Nanobody edits against an ABM domain-containing protein

The target was an ABM domain-containing protein from Actinomycetes.

Target sequence: MIARSWRAVATPAGSDRYGEHFRTSVLTDLRTTPGFRRAYLMLSPEGDEVRIHVLTLWESMDAIAGFAGATPNRAVVEPEARAALLRFDETVHHSEATEFSA

Starting nanobody, numbered sequentially along the chain: QVQLQESGGGLVQAGGSLTLSCAVSGLTSKVNSMGWFRQAPGKEREFVAAISSTDGSTYYTDSVKGRFTISRDNAKNTVFLQMNSLKPEDTAVYYCAARWSSSVRRFRNPEYINYWGQGTQVTVSS

Folding the sequences together gives this model.
């Protein structure tokens, strides 16, 4: 299983807008991509900013390319997301992942 | 490997019609949405239309709504673009495109496209 990790920073209002963008656009594309398993949208308030971490779990790198296109390590940040963010990572990190549960 | 092969391009007078087709071969299970882009000389490649393999939903760029219709065959191995009321501004190389995802909304951004065809020329004379 592959973990795909991406980080960004927003104002509190920006993080609300990003969350809406995620639920209405990103999540739909994730759910319609074969091999998608799970997503976590993690928000960490820090002073006047919110740190955003999107973690998605996938069956394979092929499945990730089905979502992200031919260059899966490059972040493709849609204009709506760019407008909501102060800054964001331009690259995406992938790790081999083994899941454990209670 | 997925291969996309366009056909049906050519020369047509303004107001005329053409039908483009795109045949999918190879690992067709990796194709869950298909569509068309076009590129006029000196311009960026632009989205035209897309169709989902799973629910048949379609999405069109504004300039072609009401004139162009995207459809697919029952075997889901061929997509068609029926182009009516053609204008000189429709002159371009038309590219078939495909995604592993069945969502048609993100088809607009060429960076999300997984597979491209070779292109077919459409020329609309006045």
């Amino acid at each position: 299983m592959i973990a795909r990790s991406w980080r960004a920073v927003a104002t509190p209002a920006g993080s609300d807008r990003y969350g809406e963008h995620f639920r209405t656009s990103v999540l739909t594309d994730l759910r319609t991509t074969p091999g998608f398993r799970r997503a976590y949208l993690m928000l960490s308030p820090e002073g006047d900013e919110v740190r955003i971490h999107v973690l998605t779990l996938w069956e394979s790198m092929d499945a990730i390319a089905g979502f992200a296109g031919a260059t899966p390590n490059r972040a493709v940040v849609e204009p709506e997301a760019r407008a909501a963010l102060l800054r964001f990572d331009e690259t995406v990190h992938h790790s081999e992942a083994t899941e454990f549960s209670a | 490997q997925v291969q996309l092969q366009e056909s049906g391009g050519g020369l047509v007078q303004a107001g005329g019609s053409l039908t483009l087709s795109c045949a999918v071969s190879g690992l067709t299970s990796k194709v869950n949405s298909m569509g068309w882009f076009r590129q006029a000389p000196g311009k960026e490649r632009e989205f035209v239309a897309a169709i989902s393999s799973t629910d048949g939903s379609t999405y069109y760029t504004d300039s072609v709504k009401g004139r162009f219709t995207i459809s697919r065959d029952n075997a889901k191995n061929t997509v068609f673009l029926q182009m009516n009321s053609l204008k000189p501004e429709d002159t371009a190389v038309y590219y078939c495109a495909a995604r592993w995802s069945s969502s048609v909304r993100r088809f607009r951004n060429p960076e999300y496209i997984n597979y491209w065809g070779q292109g077919t020329q459409v020329t609309v004379s006045s």

All structures and binding outcomes here came from computational predictions, not measurements.

The first mutant carried W100Q in the nanobody's CDR3. Trp100 had packed against the target's Pro34, Asp62 and Gly66 and hydrogen-bonded to the Pro34 backbone. The mutant was predicted to bind more strongly than the starting design and became the reference, the design to beat. Gln100 retained only the packing on Gly66. The contacts did not explain the gain, though a smaller, flexible side chain may have let the loop settle more comfortably.

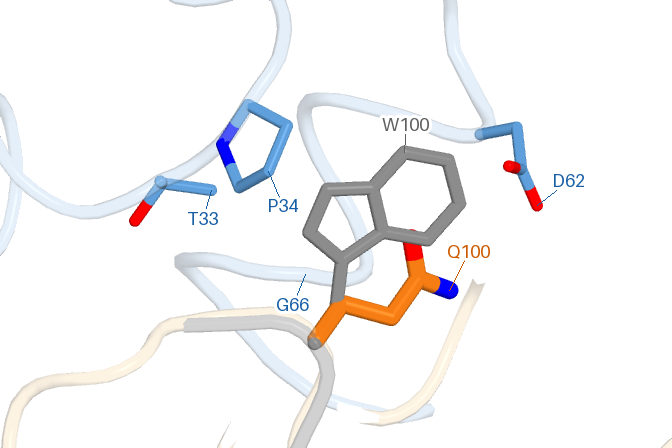
W100Q beside target Thr33, Pro34, Asp62 and Gly66, with the old side chain gray, the new one orange and target residues blue. In every panel, a dashed line is a polar contact in that particular model; the text goes by what most predictions agree on, which may be fewer bonds.

S101T and R105L were made together in CDR3. Ser101 had hydrogen-bonded to the target's Asp29, Thr32 and Thr33 and packed on Thr33, while Arg105 had bonded to the backbone of target Thr24. Predicted binding suffered, and both edits were dropped. Thr101 kept similar contacts, but its bond to Asp29 went to the backbone. Leu105 rested on target Ser25, and the nanobody's Ser103 picked up packing on target Thr28. Either the added methyl at 101 or the lost bond at 105 could have been responsible.

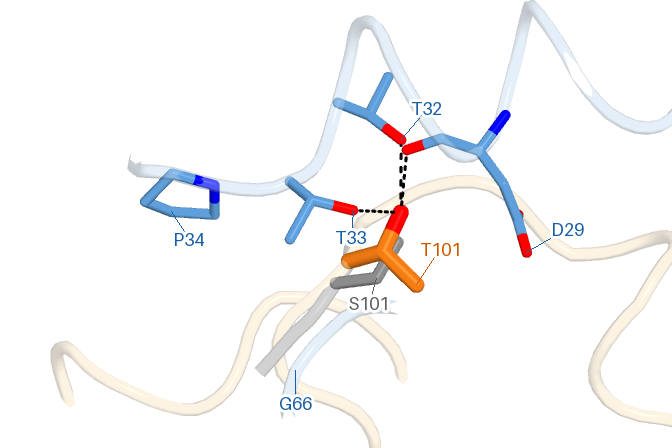
S101T with target Asp29, Thr32, Thr33, Pro34 and Gly66.

Another mutant paired T54I in CDR2 with N109V in CDR3. Thr54 had made no consistent contact, and Asn109 had only grazed the target's Val76. The model suggested higher affinity than before, so both edits entered the reference. Ile54 brushed target Thr32, and Val109 brushed Val76 and Glu78.

Elsewhere, the nanobody's Asn32 and Ser102 gained hydrogen bonds with target Thr32. Ser101 traded its bonds to Asp29 and Thr32 for packing on Asp29, and the salt bridge from nanobody Lys30 to target Asp62 disappeared. The two hydrophobic side chains may have shifted how the loops sat, but neither could be credited alone.

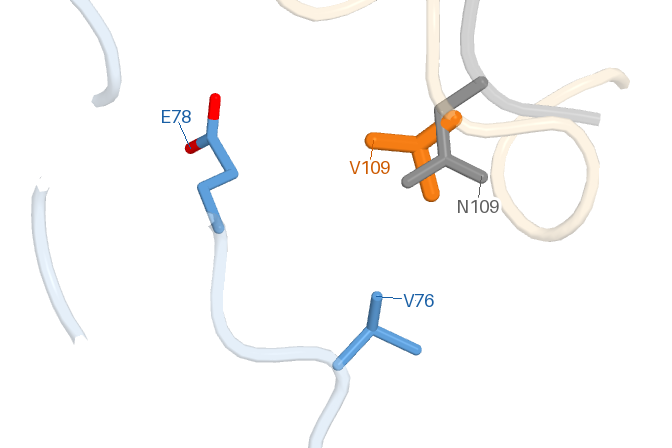
N109V with target Val76 and Glu78.

V109K put a long, charged side chain where valine had lightly touched the target's Val76 and Glu78. Next to the reference, this mutant was predicted to bind far worse, and Val109 stayed. Lys109 found no lasting partner, even with acidic Glu78 nearby. The nanobody's Asn32 and Ser102 lost their new bonds to target Thr32, and Ser101 went from packing on Asp29 back to hydrogen-bonding with it. The Lys30 salt bridge returned, and Arg99 bonded to the backbone of target Gly66. This partial reversal suggested that position 109 influenced the seating of the wider interface.

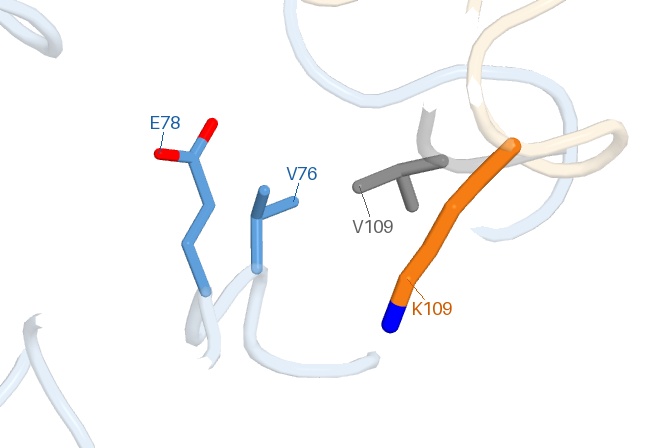
V109K with target Val76 and Glu78.

S103G removed the side chain from a CDR3 residue that bonded to the target's Asp29 through its own backbone. In comparison to the reference, the mutant showed a gain in predicted affinity, and the edit was kept. Gly103 made the same bond, while the nanobody's Arg99 lost one to the backbone of target Phe67. No new contact accounted for the gain. Glycine's backbone freedom may have eased the loop against the helix bearing Asp29.

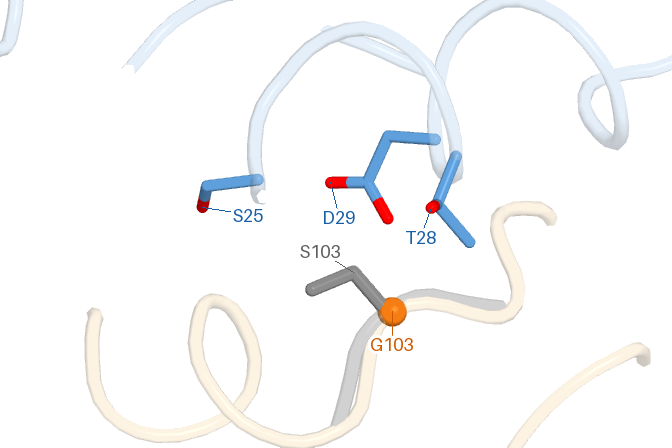
S103G with target Ser25, Thr28 and Asp29.

S101A took the hydroxyl off Ser101, which by then packed on the target's Asp29 and hydrogen-bonded to Thr33. The mutant was expected to bind about on par with the reference, which kept its serine. Ala101 preserved the packing and gave up the bond. The hydroxyl therefore seemed to add little, as can happen when a hydrogen bond merely replaces one to water.

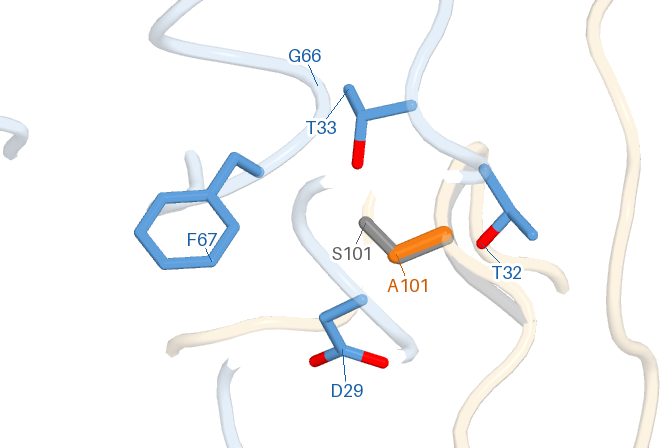
S101A with target Asp29, Thr32, Thr33, Gly66 and Phe67.

R99Q and N114S altered both ends of CDR3. Arg99 had formed a salt bridge with the target's Asp29. Asn114 had hydrogen-bonded to the backbones of target Ala65 and Gly66 and packed on Gly66. Predicted binding suffered badly, and neither edit was retained. The mutant could not be placed on the target with confidence, so its contacts were unknown. Glutamine lacks the charge for a salt bridge and serine has less reach than asparagine, so either edit, or both, might have removed an anchor.

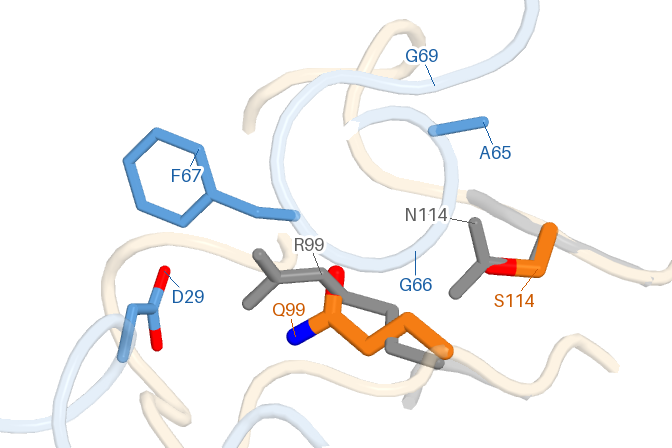
R99Q and N114S, laid onto the earlier design's pose, with target Asp29, Ala65, Gly66, Phe67 and Gly69.

S101I introduced a branched hydrophobic side chain where serine had met the target's Asp29 and Thr33. The model put affinity far lower than before, and the edit was discarded. No reliable bound arrangement emerged. Since alanine had been tolerated, the missing hydroxyl was an unlikely cause. More probably, isoleucine was too bulky for the space.

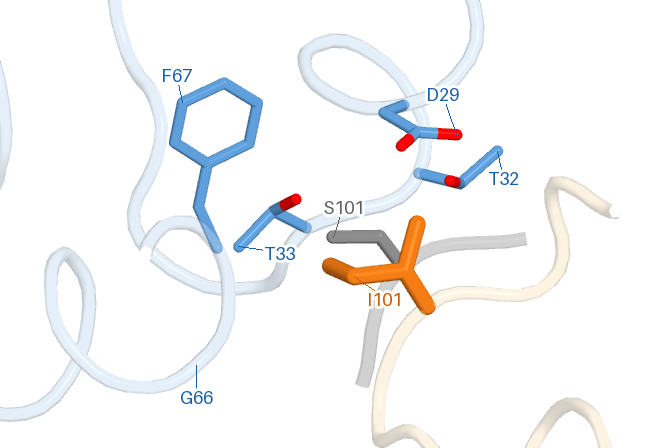
S101I with target Asp29, Thr32, Thr33, Gly66 and Phe67.

R106K exchanged one positive CDR3 residue for another. Arg106 had formed salt bridges with the target's Asp29 and Glu78, packing against both as well as Val26 and Phe67. The mutant was predicted to bind far worse than the reference, so arginine stayed. Lys106 kept both salt bridges but packed only on Glu78, while the nanobody's Val109 gained packing on target Val76. Charge alone was apparently insufficient. Arginine's broad, flat guanidinium group probably filled the site in a way that lysine's small tip could not.

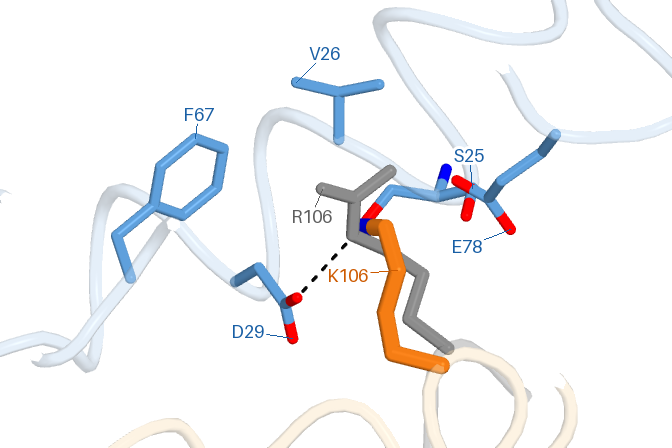
R106K with target Ser25, Val26, Asp29, Phe67 and Glu78.

S102R lengthened a CDR3 residue that had packed on the target's Thr32 and hydrogen-bonded to it through both backbone and side chain. Compared with the reference, the mutant showed a large loss of predicted affinity and was set aside. The model gave no dependable picture of the complex. Arginine probably could not reproduce serine's short-range bond, and its bulk may have pushed the loop off the helix.

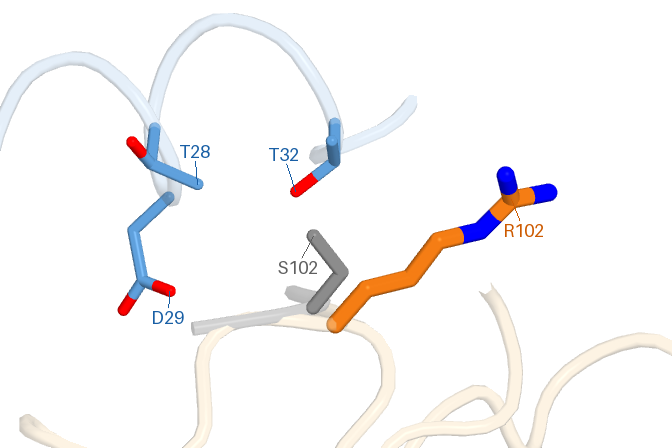
S102R with target Thr28, Asp29 and Thr32.

R105K changed a CDR3 arginine that no longer held any steady contact with the target. The mutant was expected to bind about as well as the reference and was not adopted. Lys105 formed a salt bridge with target Glu80. That pair was probably exposed to water, where attraction between charges is screened and contributes little.

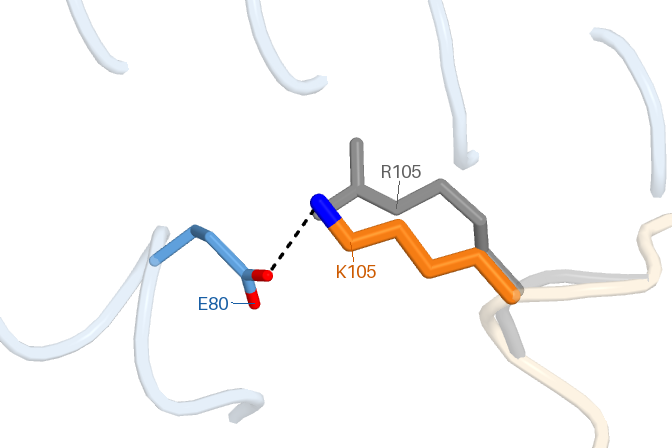
R105K with target Glu80.

R105L was then made alone, replacing the same unengaged arginine with a hydrophobic residue. Predicted binding was essentially unaffected, and Arg105 remained. Leu105 made no persistent contact either, so the position seemed indifferent to charge. This pointed toward S101T as the costly half of the earlier pair, though only tentatively, because Arg105 had still made a hydrogen bond in that background.

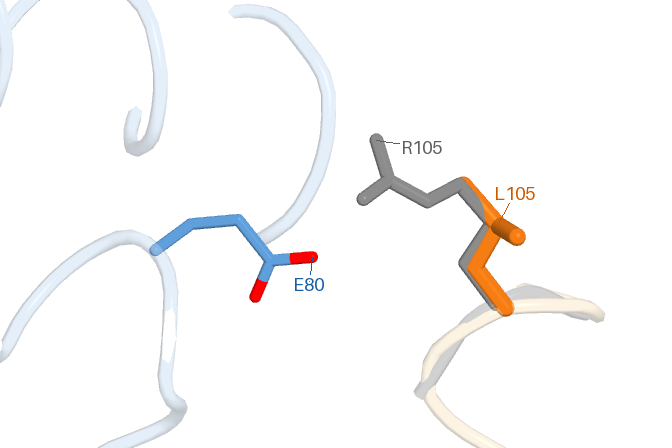
R105L with target Glu80.

Y112M replaced a CDR3 tyrosine that had packed on the target's Ala68 and Val76 and hydrogen-bonded to the Val76 backbone. The model suggested lower affinity than before, and the edit was rejected. Met112 packed on the same two residues without the bond. The nanobody's Arg106 lost its packing on target Val26, while Arg99 regained its bond to the Phe67 backbone. A flexible chain may have covered this hydrophobic patch less well than a rigid ring.

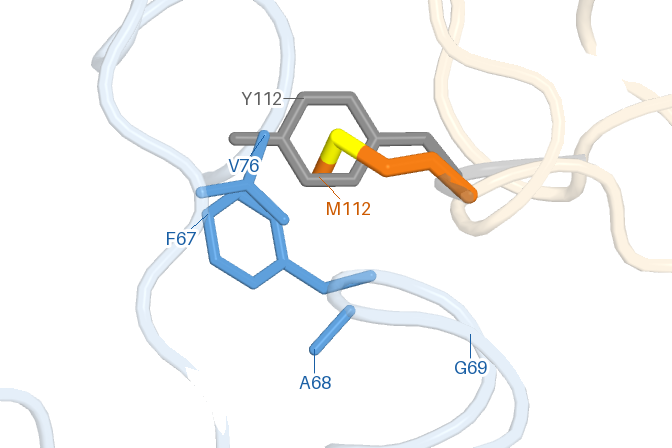
Y112M with target Phe67, Ala68, Gly69 and Val76.

R106W placed a large, uncharged aromatic residue where arginine had bridged the target's Asp29 and Glu78 and packed on Val26 and Phe67. Next to the reference, the mutant was predicted to bind much worse and was dropped. Its position on the target was too uncertain to read contacts from. Tryptophan offered a flat surface but no charge for the two carboxylates. Together with the lysine result, this suggested that the site needed both arginine's charge and its shape.

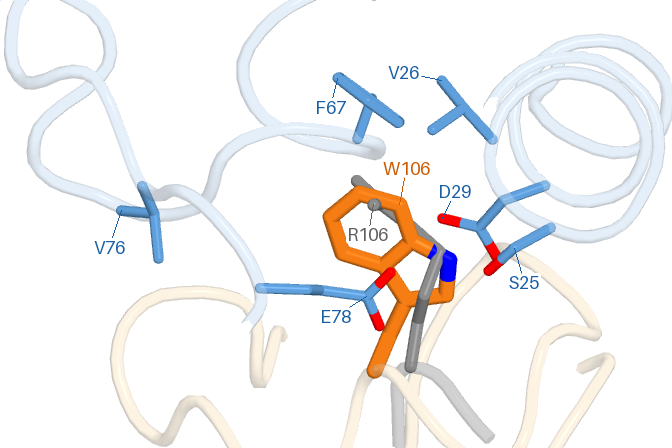
R106W with target Ser25, Val26, Asp29, Phe67, Val76 and Glu78.

S101H put a polar ring in place of the serine lying against the target's Asp29 and Thr33. The mutant showed a steep loss of predicted affinity relative to the reference, and Ser101 stayed. The model again settled on no trustworthy complex. Histidine can form hydrogen bonds yet fared like isoleucine, which supported size as the main constraint here.

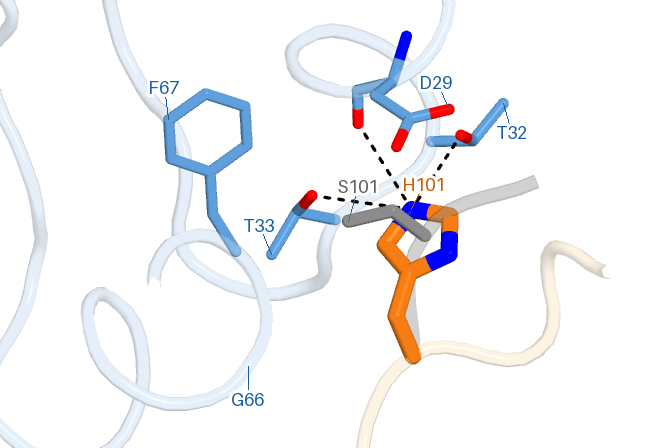
S101H with target Asp29, Thr32, Thr33, Gly66 and Phe67.

Y112F removed only the hydroxyl from the tyrosine that packed on the target's Ala68 and Val76 and bonded to the Val76 backbone. The mutant was predicted to bind more strongly than the reference and replaced it. Phe112 kept both packing contacts without the hydrogen bond. Methionine had lacked that bond too, so the ring was probably what mattered. The hydroxyl may have cost more to strip of water than its bond repaid.

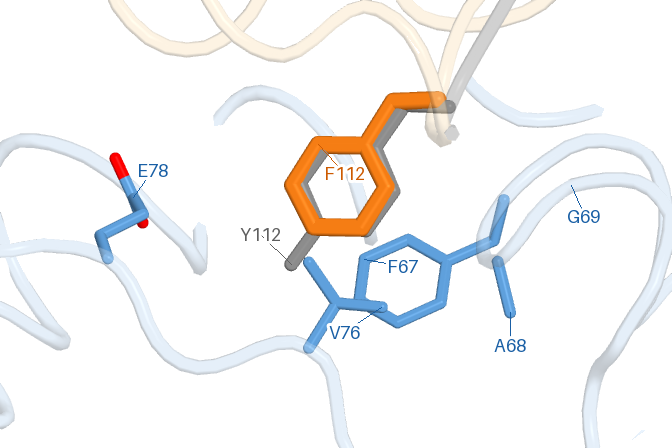
Y112F with target Phe67, Ala68, Gly69, Val76 and Glu78.

This mutant was the best design overall, carrying T54I, W100Q, S103G, N109V and Y112F. It had a confidently modelled interface and was predicted to bind far better than the starting nanobody.

Final sequence: QVQLQESGGGLVQAGGSLTLSCAVSGLTSKVNSMGWFRQAPGKEREFVAAISSIDGSTYYTDSVKGRFTISRDNAKNTVFLQMNSLKPEDTAVYYCAARQSSGVRRFRVPEFINYWGQGTQVTVSS

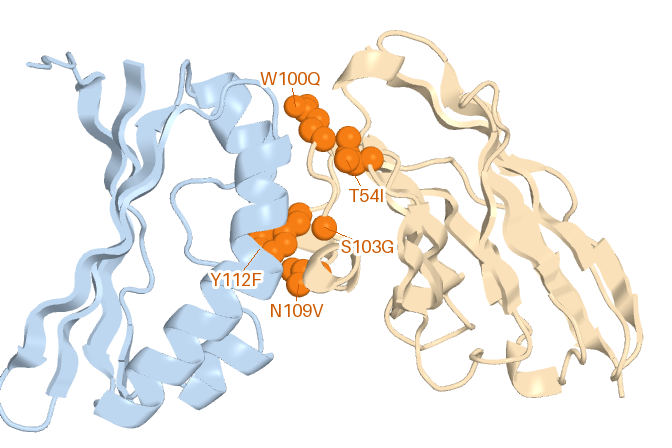
The whole final complex, with the target pale blue, the nanobody pale orange and side chains that differ from the start as orange spheres.

For this target, the predictions favored an interface carried mainly by CDR3. Nanobody position 106 needed arginine, bridging target Asp29 and Glu78 while packing on Val26 and Phe67. Arg99, paired with Asp29, and Asn114, bonded to the target backbone at Ala65 and Gly66, also looked worth preserving, although they were only changed together.

Along the target's Asp29 to Thr33 stretch, the predictions favored small nanobody residues: serine or alanine at 101, serine at 102 and glycine at 103. Phenylalanine suited position 112 against target Ala68 and Val76, and glutamine was preferred to tryptophan at 100. Ile54 and Val109 helped as a pair, while position 105 tolerated arginine, lysine or leucine. The changes to avoid were bulk at 101 or 102, lysine or tryptophan at 106, lysine at 109 and loss of the ring at 112.